# Designing a minibinder against a striped helical surface in 4-carboxymuconolactone decarboxylase

A helical surface that is greasy along one stripe and charged along its edges asks two things of a binder at once. The side chains over the stripe must be oily and well sized, while those at the edges must answer charge with charge or polarity with polarity. The target here is 4-carboxymuconolactone decarboxylase from Pseudomonadota, an enzyme of bacterial aromatic breakdown. The structures and the changes in binding alike were computed, the latter from how a prediction model judged each variant's interface, and nothing was measured.

Target sequence: MSDKVNPVDQAIADALRVYDVVPQFSRLRQDVLMGDVWQQPELSPRVRSMVTCTVLAVLGKIEDLGAHLRKAEENGVTVEELRGMIVQIAFYAGWPTGLGFARAALPFLEKDAAQN

Starting binder, 76 residues: NLFSEFLEAASKSIEAGREAYKEARKFLKKRAERTGDTYIIELVDKFKERIDKVKTKEEIKEAAEDFLLSMAALLI

Co-folded model of the target and the binder:
């Protein structure tokens, strides 16, 4: 349990340190990213999460991807949609990229398979 | 750090997890009030309600993991 240190805890702590010393970066995240971009009606939060997860996968930001897959689930992205995204990403961004996305999504995909 | 401490405490017991969360929430709320970050405030209050209702060791552990992922999604 304690030996399963999740690198996301360090990423959160470091992000807070960055925001302390670069406060404009924090204000833009709060007011613009969260308060404006995520609030616009052109794309639902579900669709915005699908875009965000795809970008993170393509950039190889796998630790950030895990957090955003959790948010995507909360925003209504389905496991069937995740399966489709894996395949789409693999053919447009490369097989290893699609597999990296799939590995990050395994907790969601396997939980669904066990229930069905 | 406070996040790794919360994860560790939640793996030990409901009571330890709640105490560690109380300290993390206090730290985060004080900061968020100073910076005006209502998204952090909303998140920590949401998870306070969830953690107050936890009845099993598995539930507190899951809540801690979900909290860290939700915080990461706000900060990244």
């Amino acid at each position: 349990m304690s030996d399963k240190v999740n690198p996301v805890d360090q990423a959160i702590a470091d992000a807070l340190r960055v925001y302390d010393v670069v406060p404009q970066f924090s204000r833009l995240r709060q007011d613009v990213l969260m308060g404006d971009v995520w609030q616009q009606p052109e794309l639902s939060p579900r669709v915005r999460s699908m875009v965000t997860c795809t970008v993170l996968a393509v950039l190889g930001k796998i630790e950030d991807l895990g957090a955003h897959l959790r948010k995507a689930e909360e925003n209504g992205v389905t496991v069937e949609e995740l399966r489709g995204m894996i395949v789409q990403i693999a053919f447009y961004a490369g097989w290893p990229t699609g597999l990296g996305f799939a590995r990050a999504a395994l907790p969601f995909l396997e939980k669904d398979a066990a229930q069905n | 750090n406070l996040f790794s401490e919360f994860l560790e405490a939640a793996s030990k017991s409901i009571e330890a997890g709640r105490e560690a969360y109380k300290e993390a929430r206090k730290f985060l709320k004080k900061r968020a009030e100073r910076t005006g970050d209502t998204y952090i405030i909303e998140l920590v209050d949401k998870f306070k309600e969830r953690i107050d209702k936890v009845k099993t060791k598995e539930e507190i552990k899951e809540a801690a993991e979900d909290f860290l992922l939700s915080m990461a999604a706000l900060l990244i």

The target's stripe runs through V8, A11, I12, A15, L16 and Y19. Around it lie acids (D9, D20, E63, D64, E74) and bases (R29, R70, K71, K111). The binder met the stripe mainly with helix 4, near its C-terminal end, helped by F3 of helix 1. Helix 2 and the loop after it faced the target's D20, R29 and Q30. Every substitution below is in the binder, and each round is compared with the template, the best design up to that point.

## Round 1: A73N and L75F

Following A73N and L75F, both near the end of helix 4, this binder was predicted to bind the target more weakly. A73 had rested against the target's K71; N73 still did, and added a hydrogen bond to E74. L75 had covered L16 and Y19, and F75 kept both while reaching R29. Elsewhere, Y39 lost its hydrogen bond to the backbone of M34. One possible reason is that the bulkier aromatic ring suited this spot less well than leucine, but the pair was not separated. The template stayed as it was.

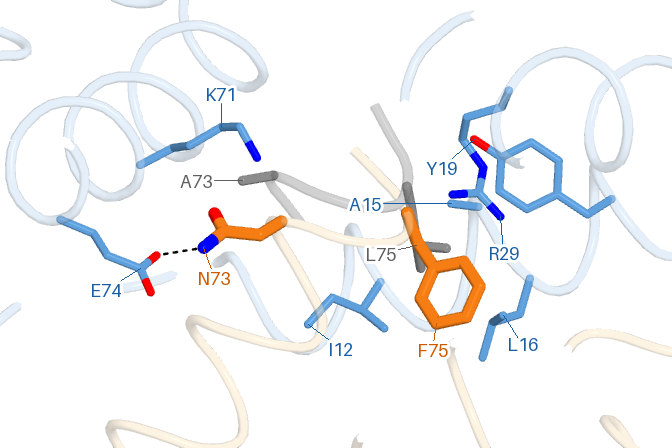
A73N and L75F beside the target's L16, Y19, R29, K71 and E74, with the old side chains in gray, the new ones in orange and the target in blue. Each close-up shows one of several predicted models, with close polar atoms joined by dashes; a bond that most other predictions lack is treated as absent in the text.

## Round 2: R31Y and I76T

The affinity of the variant with R31Y, in helix 2, and I76T, at the chain's last residue, was estimated to be far higher than that of the template. R31 had paired with the target's D20, touched L16 and hydrogen-bonded to L16's backbone. Y31 gave up the charge pairing but kept the rest. I76 had sat against the acid D64, whereas T76 hydrogen-bonded to H68. A polar residue probably suits that charged corner better than isoleucine does, though the contacts do not explain so large a gain. Both substitutions were carried forward.

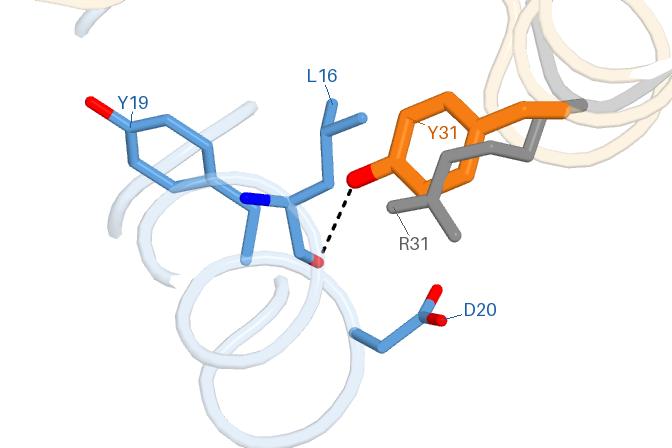
R31Y beside the target's L16, Y19 and D20.

## Round 3: D37V

D37V, in the loop between helices 2 and 3, was predicted to make the binder bind the target much worse. D37 had formed a salt bridge with the target's R29 and lain against Q30. V37 only grazed Y19 and S26. Y39 picked up a hydrogen bond to S26 but came away from M34. Since this was the only change, the drop belongs to it, and the likely reason is that valine has no charge to offer R29. D37 remained in the template.

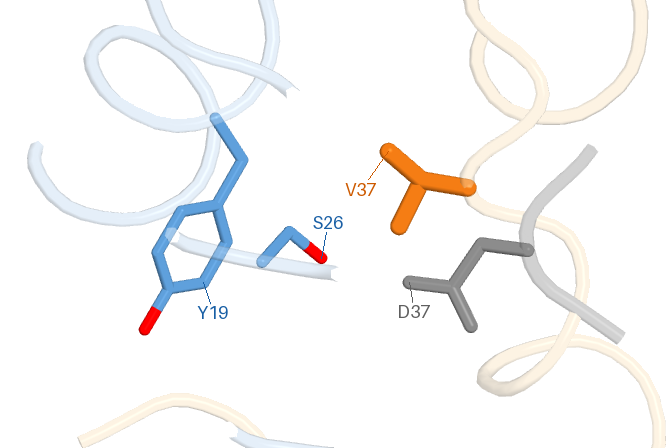
D37V near the target's Y19 and S26, with the old binder laid onto the new pose.

## Round 4: S4T, T35K and A72L

Following S4T in helix 1, T35K in helix 2 and A72L in helix 4, this binder was predicted to bind the target more strongly. S4 had touched only D9; T4 hydrogen-bonded to D9 and to the backbone of N6. T35 had done little, while K35 formed a salt bridge with D20 and a hydrogen bond to the backbone of Y19. A72 had met only I12, and L72 spread over V8, A11, I12, E63 and A67. Added greasy surface and a well-matched charge may both have helped, but their shares are unknown. All three substitutions entered the template.

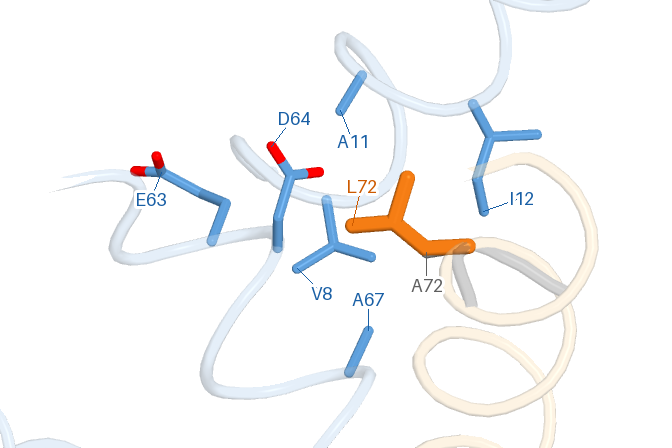
A72L beside the target's V8, A11, I12, E63, D64 and A67.

## Round 5: F3H, T4V and Y39E

The variant with F3H and T4V in helix 1 and Y39E at the start of helix 3 had an estimated affinity far lower than the template's. F3 had lain over the target's D9 and I12, and H3 lost the target altogether. V4 could not replace the side-chain hydrogen bonds of T4 and only brushed D9. Y39 had covered Q30 and M34, which E39 scarcely reached. Putting a charged acid where an aromatic ring had met methionine was probably unfavorable, but the three effects cannot be told apart. The template was unchanged.

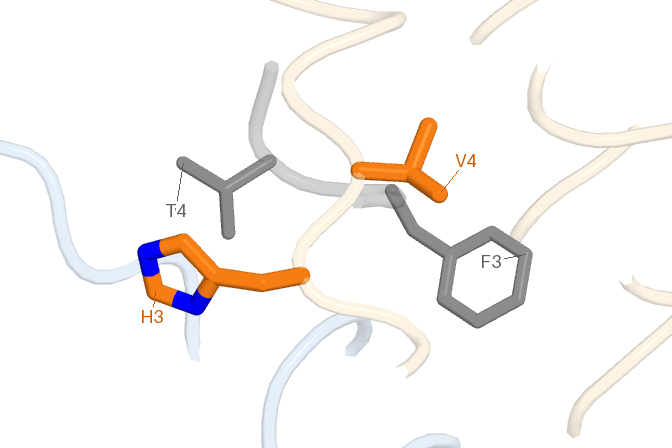
F3H and T4V, with the old binder laid onto the new pose and no target residue close enough to be drawn.

## Round 6: K46L and L68F

K46L in helix 3 and L68F in helix 4 were together predicted to make the binder bind the target worse. K46 had formed a salt bridge with the target's E74, and L46 made no lasting contact. L68 had rested against V8; the larger F68 touched N6, V8 and I12 only lightly. The lost charge pair is a plausible cause, as is a poor fit for the ring, and this round cannot choose between them. The template kept K46 and L68.

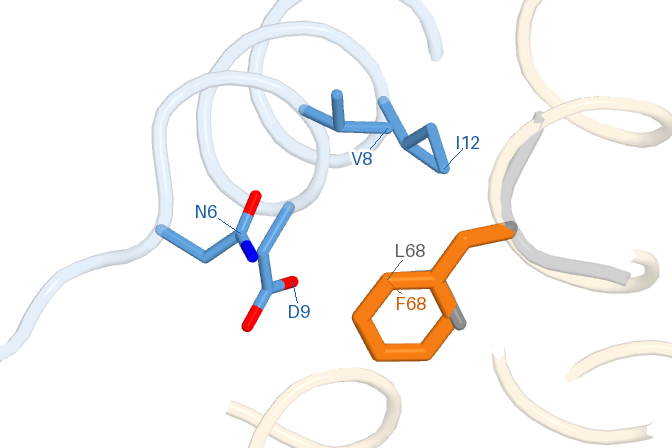
L68F near the target's N6, V8, D9 and I12.

## Round 7: F3M, K35G and E62T

Following F3M, K35G and E62T, this binder was predicted to bind the target about as strongly as before. M3 kept its place against D9 but no longer covered I12. G35 gave up the lysine's salt bridge with D20, and T62 gave up the one that E62, in helix 4, had made with K111. K46 also let go of E74. Salt bridges at an exposed edge may add little, or a gain at position 3 may have hidden a loss; the contacts do not settle it. None of the three was adopted.

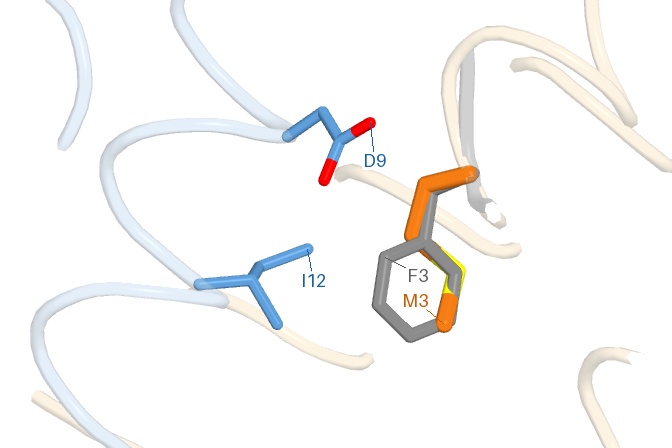
F3M beside the target's D9 and I12.

## Round 8: N1D

The N1D variant's affinity for the target was estimated to be close to that of the template. N1, at the very start of the chain, had rested against V5. D1 instead sat near the target's D9, an acid beside an acid. That pairing should be mildly unfavorable, yet no cost appeared, perhaps because a chain end can stay in water. The template kept N1.

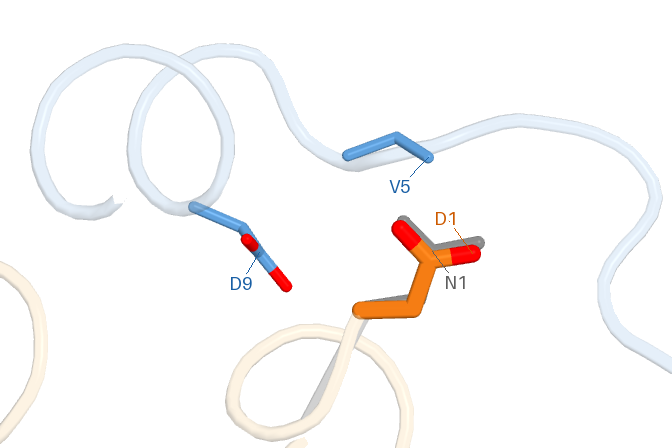
N1D near the target's V5 and D9.

## Round 9: N1Y, R34K and K35P

N1Y at the chain start, with R34K and K35P in helix 2, was predicted to make the binder bind the target much worse. Y1 still rested against V5. R34 had formed a salt bridge with D20, and K34, though also positive, did not hold it. P35 lost the lysine's links to D20 and Y19. Proline fits poorly inside a helix, which is a likely cause, since glycine at position 35 had come without a clear penalty in an earlier group. The template stood.

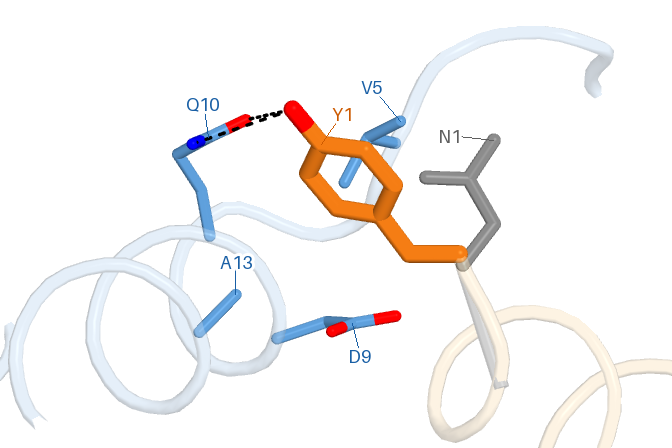
N1Y beside the target's V5, D9, Q10 and A13.

## Round 10: L68N and L74N

Following L68N and L74N, both in helix 4, this binder was predicted to bind the target about as strongly as before. L68 had rested against V8; N68 moved to I12 and hydrogen-bonded to D9. L74 had hydrogen-bonded to R29 through its backbone, and N74 kept that bond and added one from its side chain. New polar contacts may have paid for the lost greasy surface. Neither substitution was carried forward.

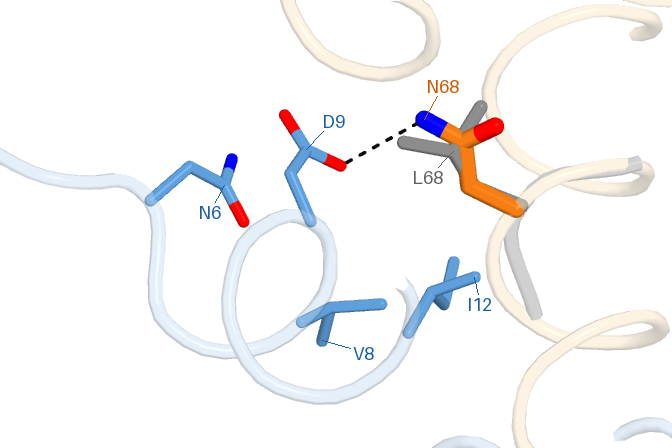
L68N beside the target's N6, V8, D9 and I12.

## Round 11: Y31F, K35N and L72H

The variant carrying Y31F and K35N in helix 2 and L72H in helix 4 had an estimated affinity lower than the template's. F31 touched L16, Y19 and D20 but, lacking the hydroxyl, lost the hydrogen bond to L16's backbone. N35 still hydrogen-bonded to D20, without the lysine's charge. H72 reached D64 but left A11. Each swap traded away something that had matched the target, and any of them could account for the drop. The template stayed.

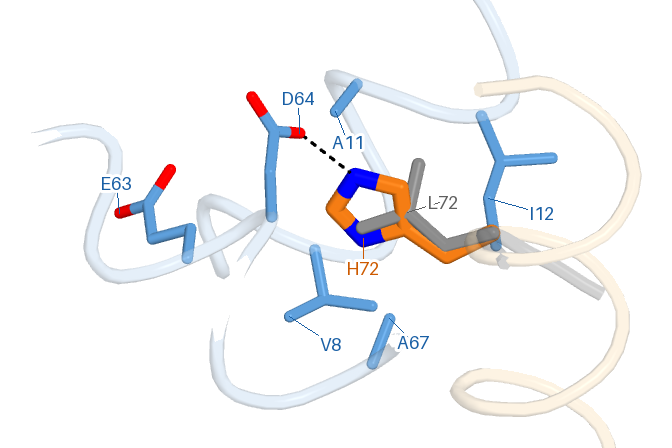
L72H beside the target's V8, A11, I12, E63, D64 and A67.

## Round 12: L69E and L72N

L69E and L72N, both in helix 4, were predicted to make the binder bind the target much worse. L69 had covered V8, A67 and R70. E69 stayed by R70 and hydrogen-bonded to the backbone of A67, but left V8. N72 kept V8, I12 and A67 while losing A11 and E63. Polar side chains probably pay a price for facing this oily stripe, though which one cost more is unknown. Both leucines remained in the template.

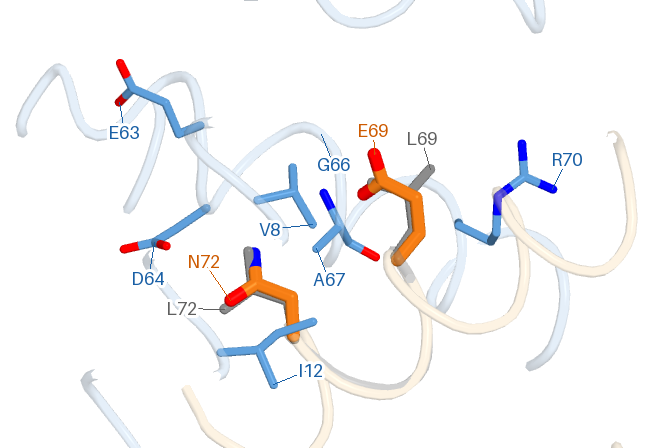
L69E and L72N beside the target's V8, I12, E63, D64, G66, A67 and R70.

## Round 13: L7K

Following L7K in helix 1, this binder was predicted to bind the target about as strongly as before. L7 had rested against N6, which K7 only skimmed. T4 lost its backbone hydrogen bond to D9, while F3 gained contact with A13. With just a polar asparagine beneath it, the leucine probably had little greasy contact to lose. L7 stayed in the template.

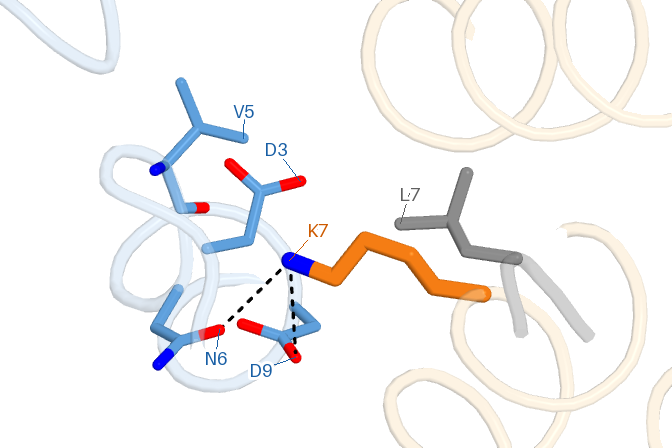
L7K near the target's D3, V5, N6 and D9.

## Round 14: D37F, Y39I and K46H

The variant with D37F in the loop and Y39I and K46H in helix 3 had an estimated affinity far lower than the template's. F37 stayed against Q30 but could not form the salt bridge with R29. I39 lost both Q30 and M34, and H46 lost E74. The missing acid at position 37 is a likely contributor, because D37V alone had also brought a large drop. The other two shares are unresolved, and the template did not change.

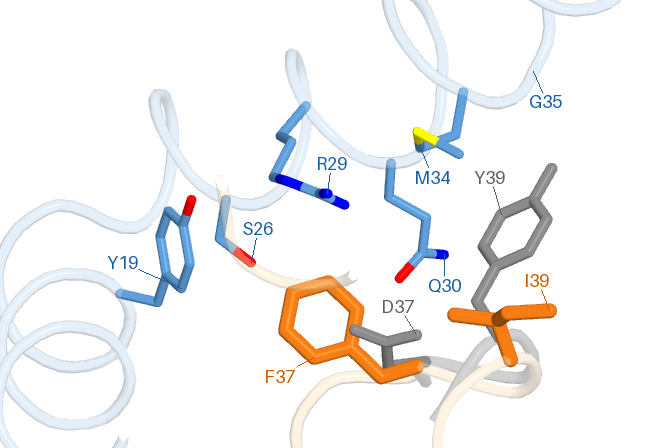
D37F and Y39I near the target's Y19, S26, R29, Q30, M34 and G35.

## Round 15: L75N

L75N, near the end of helix 4, was predicted to make the binder bind the target much worse. In the template, L75 covered I12, A15, L16 and Y19, and its backbone hydrogen-bonded to Y19. N75 kept the backbone bond and some contact with Y19 but left the rest of the stripe. This was a lone substitution, so the drop is its own, most likely because asparagine is too polar and too short for an oily patch. L75 was retained.

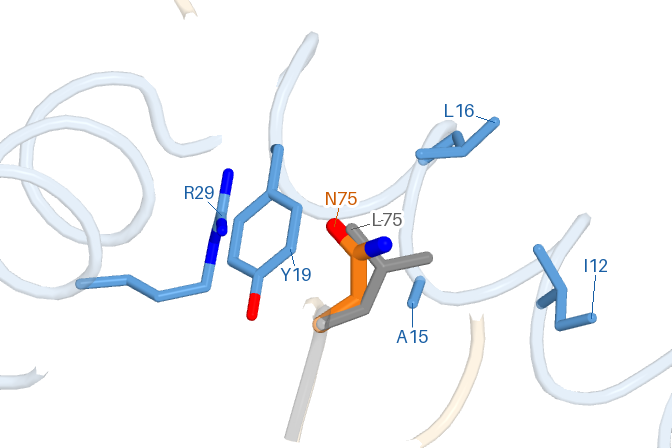
L75N beside the target's I12, A15, L16, Y19 and R29.

## Round 16: F3R and Y31H

Following F3R in helix 1 and Y31H in helix 2, this binder was predicted to bind the target more weakly. R3 might have been expected to pair with the acid D9, yet it settled on nothing, and the cover over I12 from this position was gone. H31 still touched L16 but lost the hydrogen bond to its backbone. A greasy residue at position 3 probably matters more than a positive charge there, though Y31H may share the blame. The template was kept.

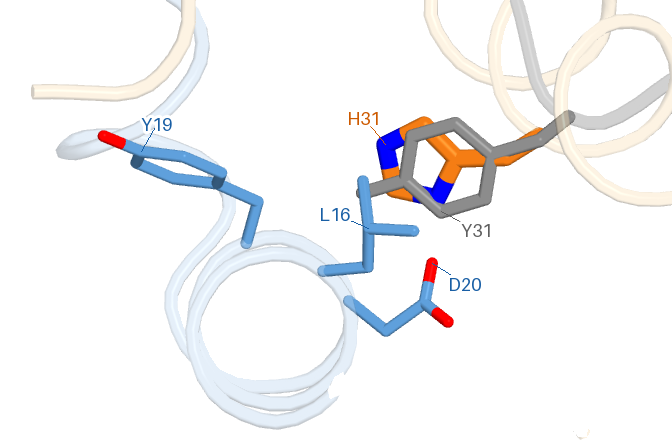
Y31H beside the target's L16, Y19 and D20.

## Round 17: Y39W

The Y39W variant's affinity for the target was estimated to be close to that of the template. W39 held the tyrosine's place against Q30 and M34 and added a hydrogen bond to the backbone of Q30. T4 lost its backbone bond to D9. One large aromatic ring replaced another, which probably explains the small effect. Y39 stayed.

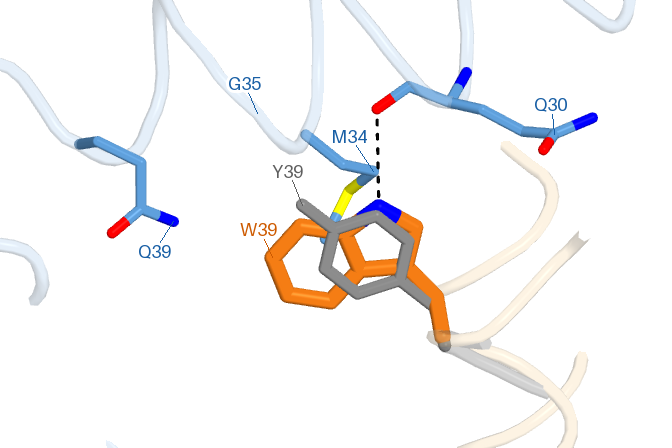
Y39W beside the target's Q30, M34, G35 and Q39.

## Round 18: F3L

F3L, in helix 1, was predicted to make the binder bind the target better. L3 still covered D9 and I12, although its backbone hydrogen bond to D9 was lost, and T4 shifted from resting against D9 to resting against V5. A compact aliphatic side chain may suit I12 better than a ring, but the contacts alone do not show why. F3L entered the template.

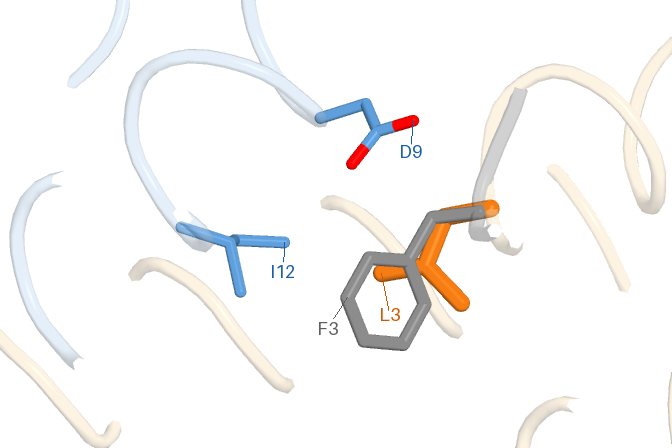
F3L beside the target's D9 and I12.

## The finished design

The design from that last round was the overall best, with a predicted affinity far higher than the starting binder's. It carries F3L, S4T, R31Y, T35K, A72L and I76T.

Final binder: NLLTEFLEAASKSIEAGREAYKEARKFLKKYAERKGDTYIIELVDKFKERIDKVKTKEEIKEAAEDFLLSMLALLT

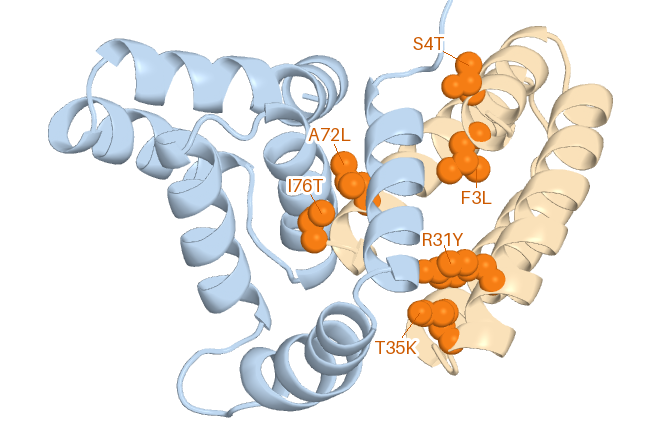
The whole final complex, with the target in pale blue, the binder in pale orange and the side chains that differ from the start as orange spheres.

## What this target wants from a binder

The predictions favor a greasy core over the target's stripe. L75 is the best-supported part of it: asparagine alone cost a great deal, and phenylalanine came with a weaker pair. L72 and L69 appear to belong to the same core, since their polar replacements appeared only in weaker variants, always in company. Position 3 favors a compact aliphatic residue. Leucine alone improved on phenylalanine, methionine was tolerated in a group, and histidine and arginine came with losses.

At the edge, the predictions favor an acid at position 37 to meet the target's R29; valine alone was costly, and phenylalanine fell in a costly group. Position 39 favors a large aromatic, with tyrosine and tryptophan about equal. Tyrosine looks best at 31, where it can both cover L16 and hydrogen-bond to its backbone, although every swap there came with others. Threonine at 4 and at 76 also arrived in improved groups, so their own worth is less certain.

Lysine at 35 matches the target's D20, but glycine was tolerated in company, so the clearer warning is against proline within that helix. Positions 1 and 7 look forgiving, as N1D and L7K changed little. Position 68 accepted asparagine alongside L74N, while phenylalanine there came with a weaker pair. Above all, the predictions advise against placing polar groups over the stripe or removing the acid that faces R29.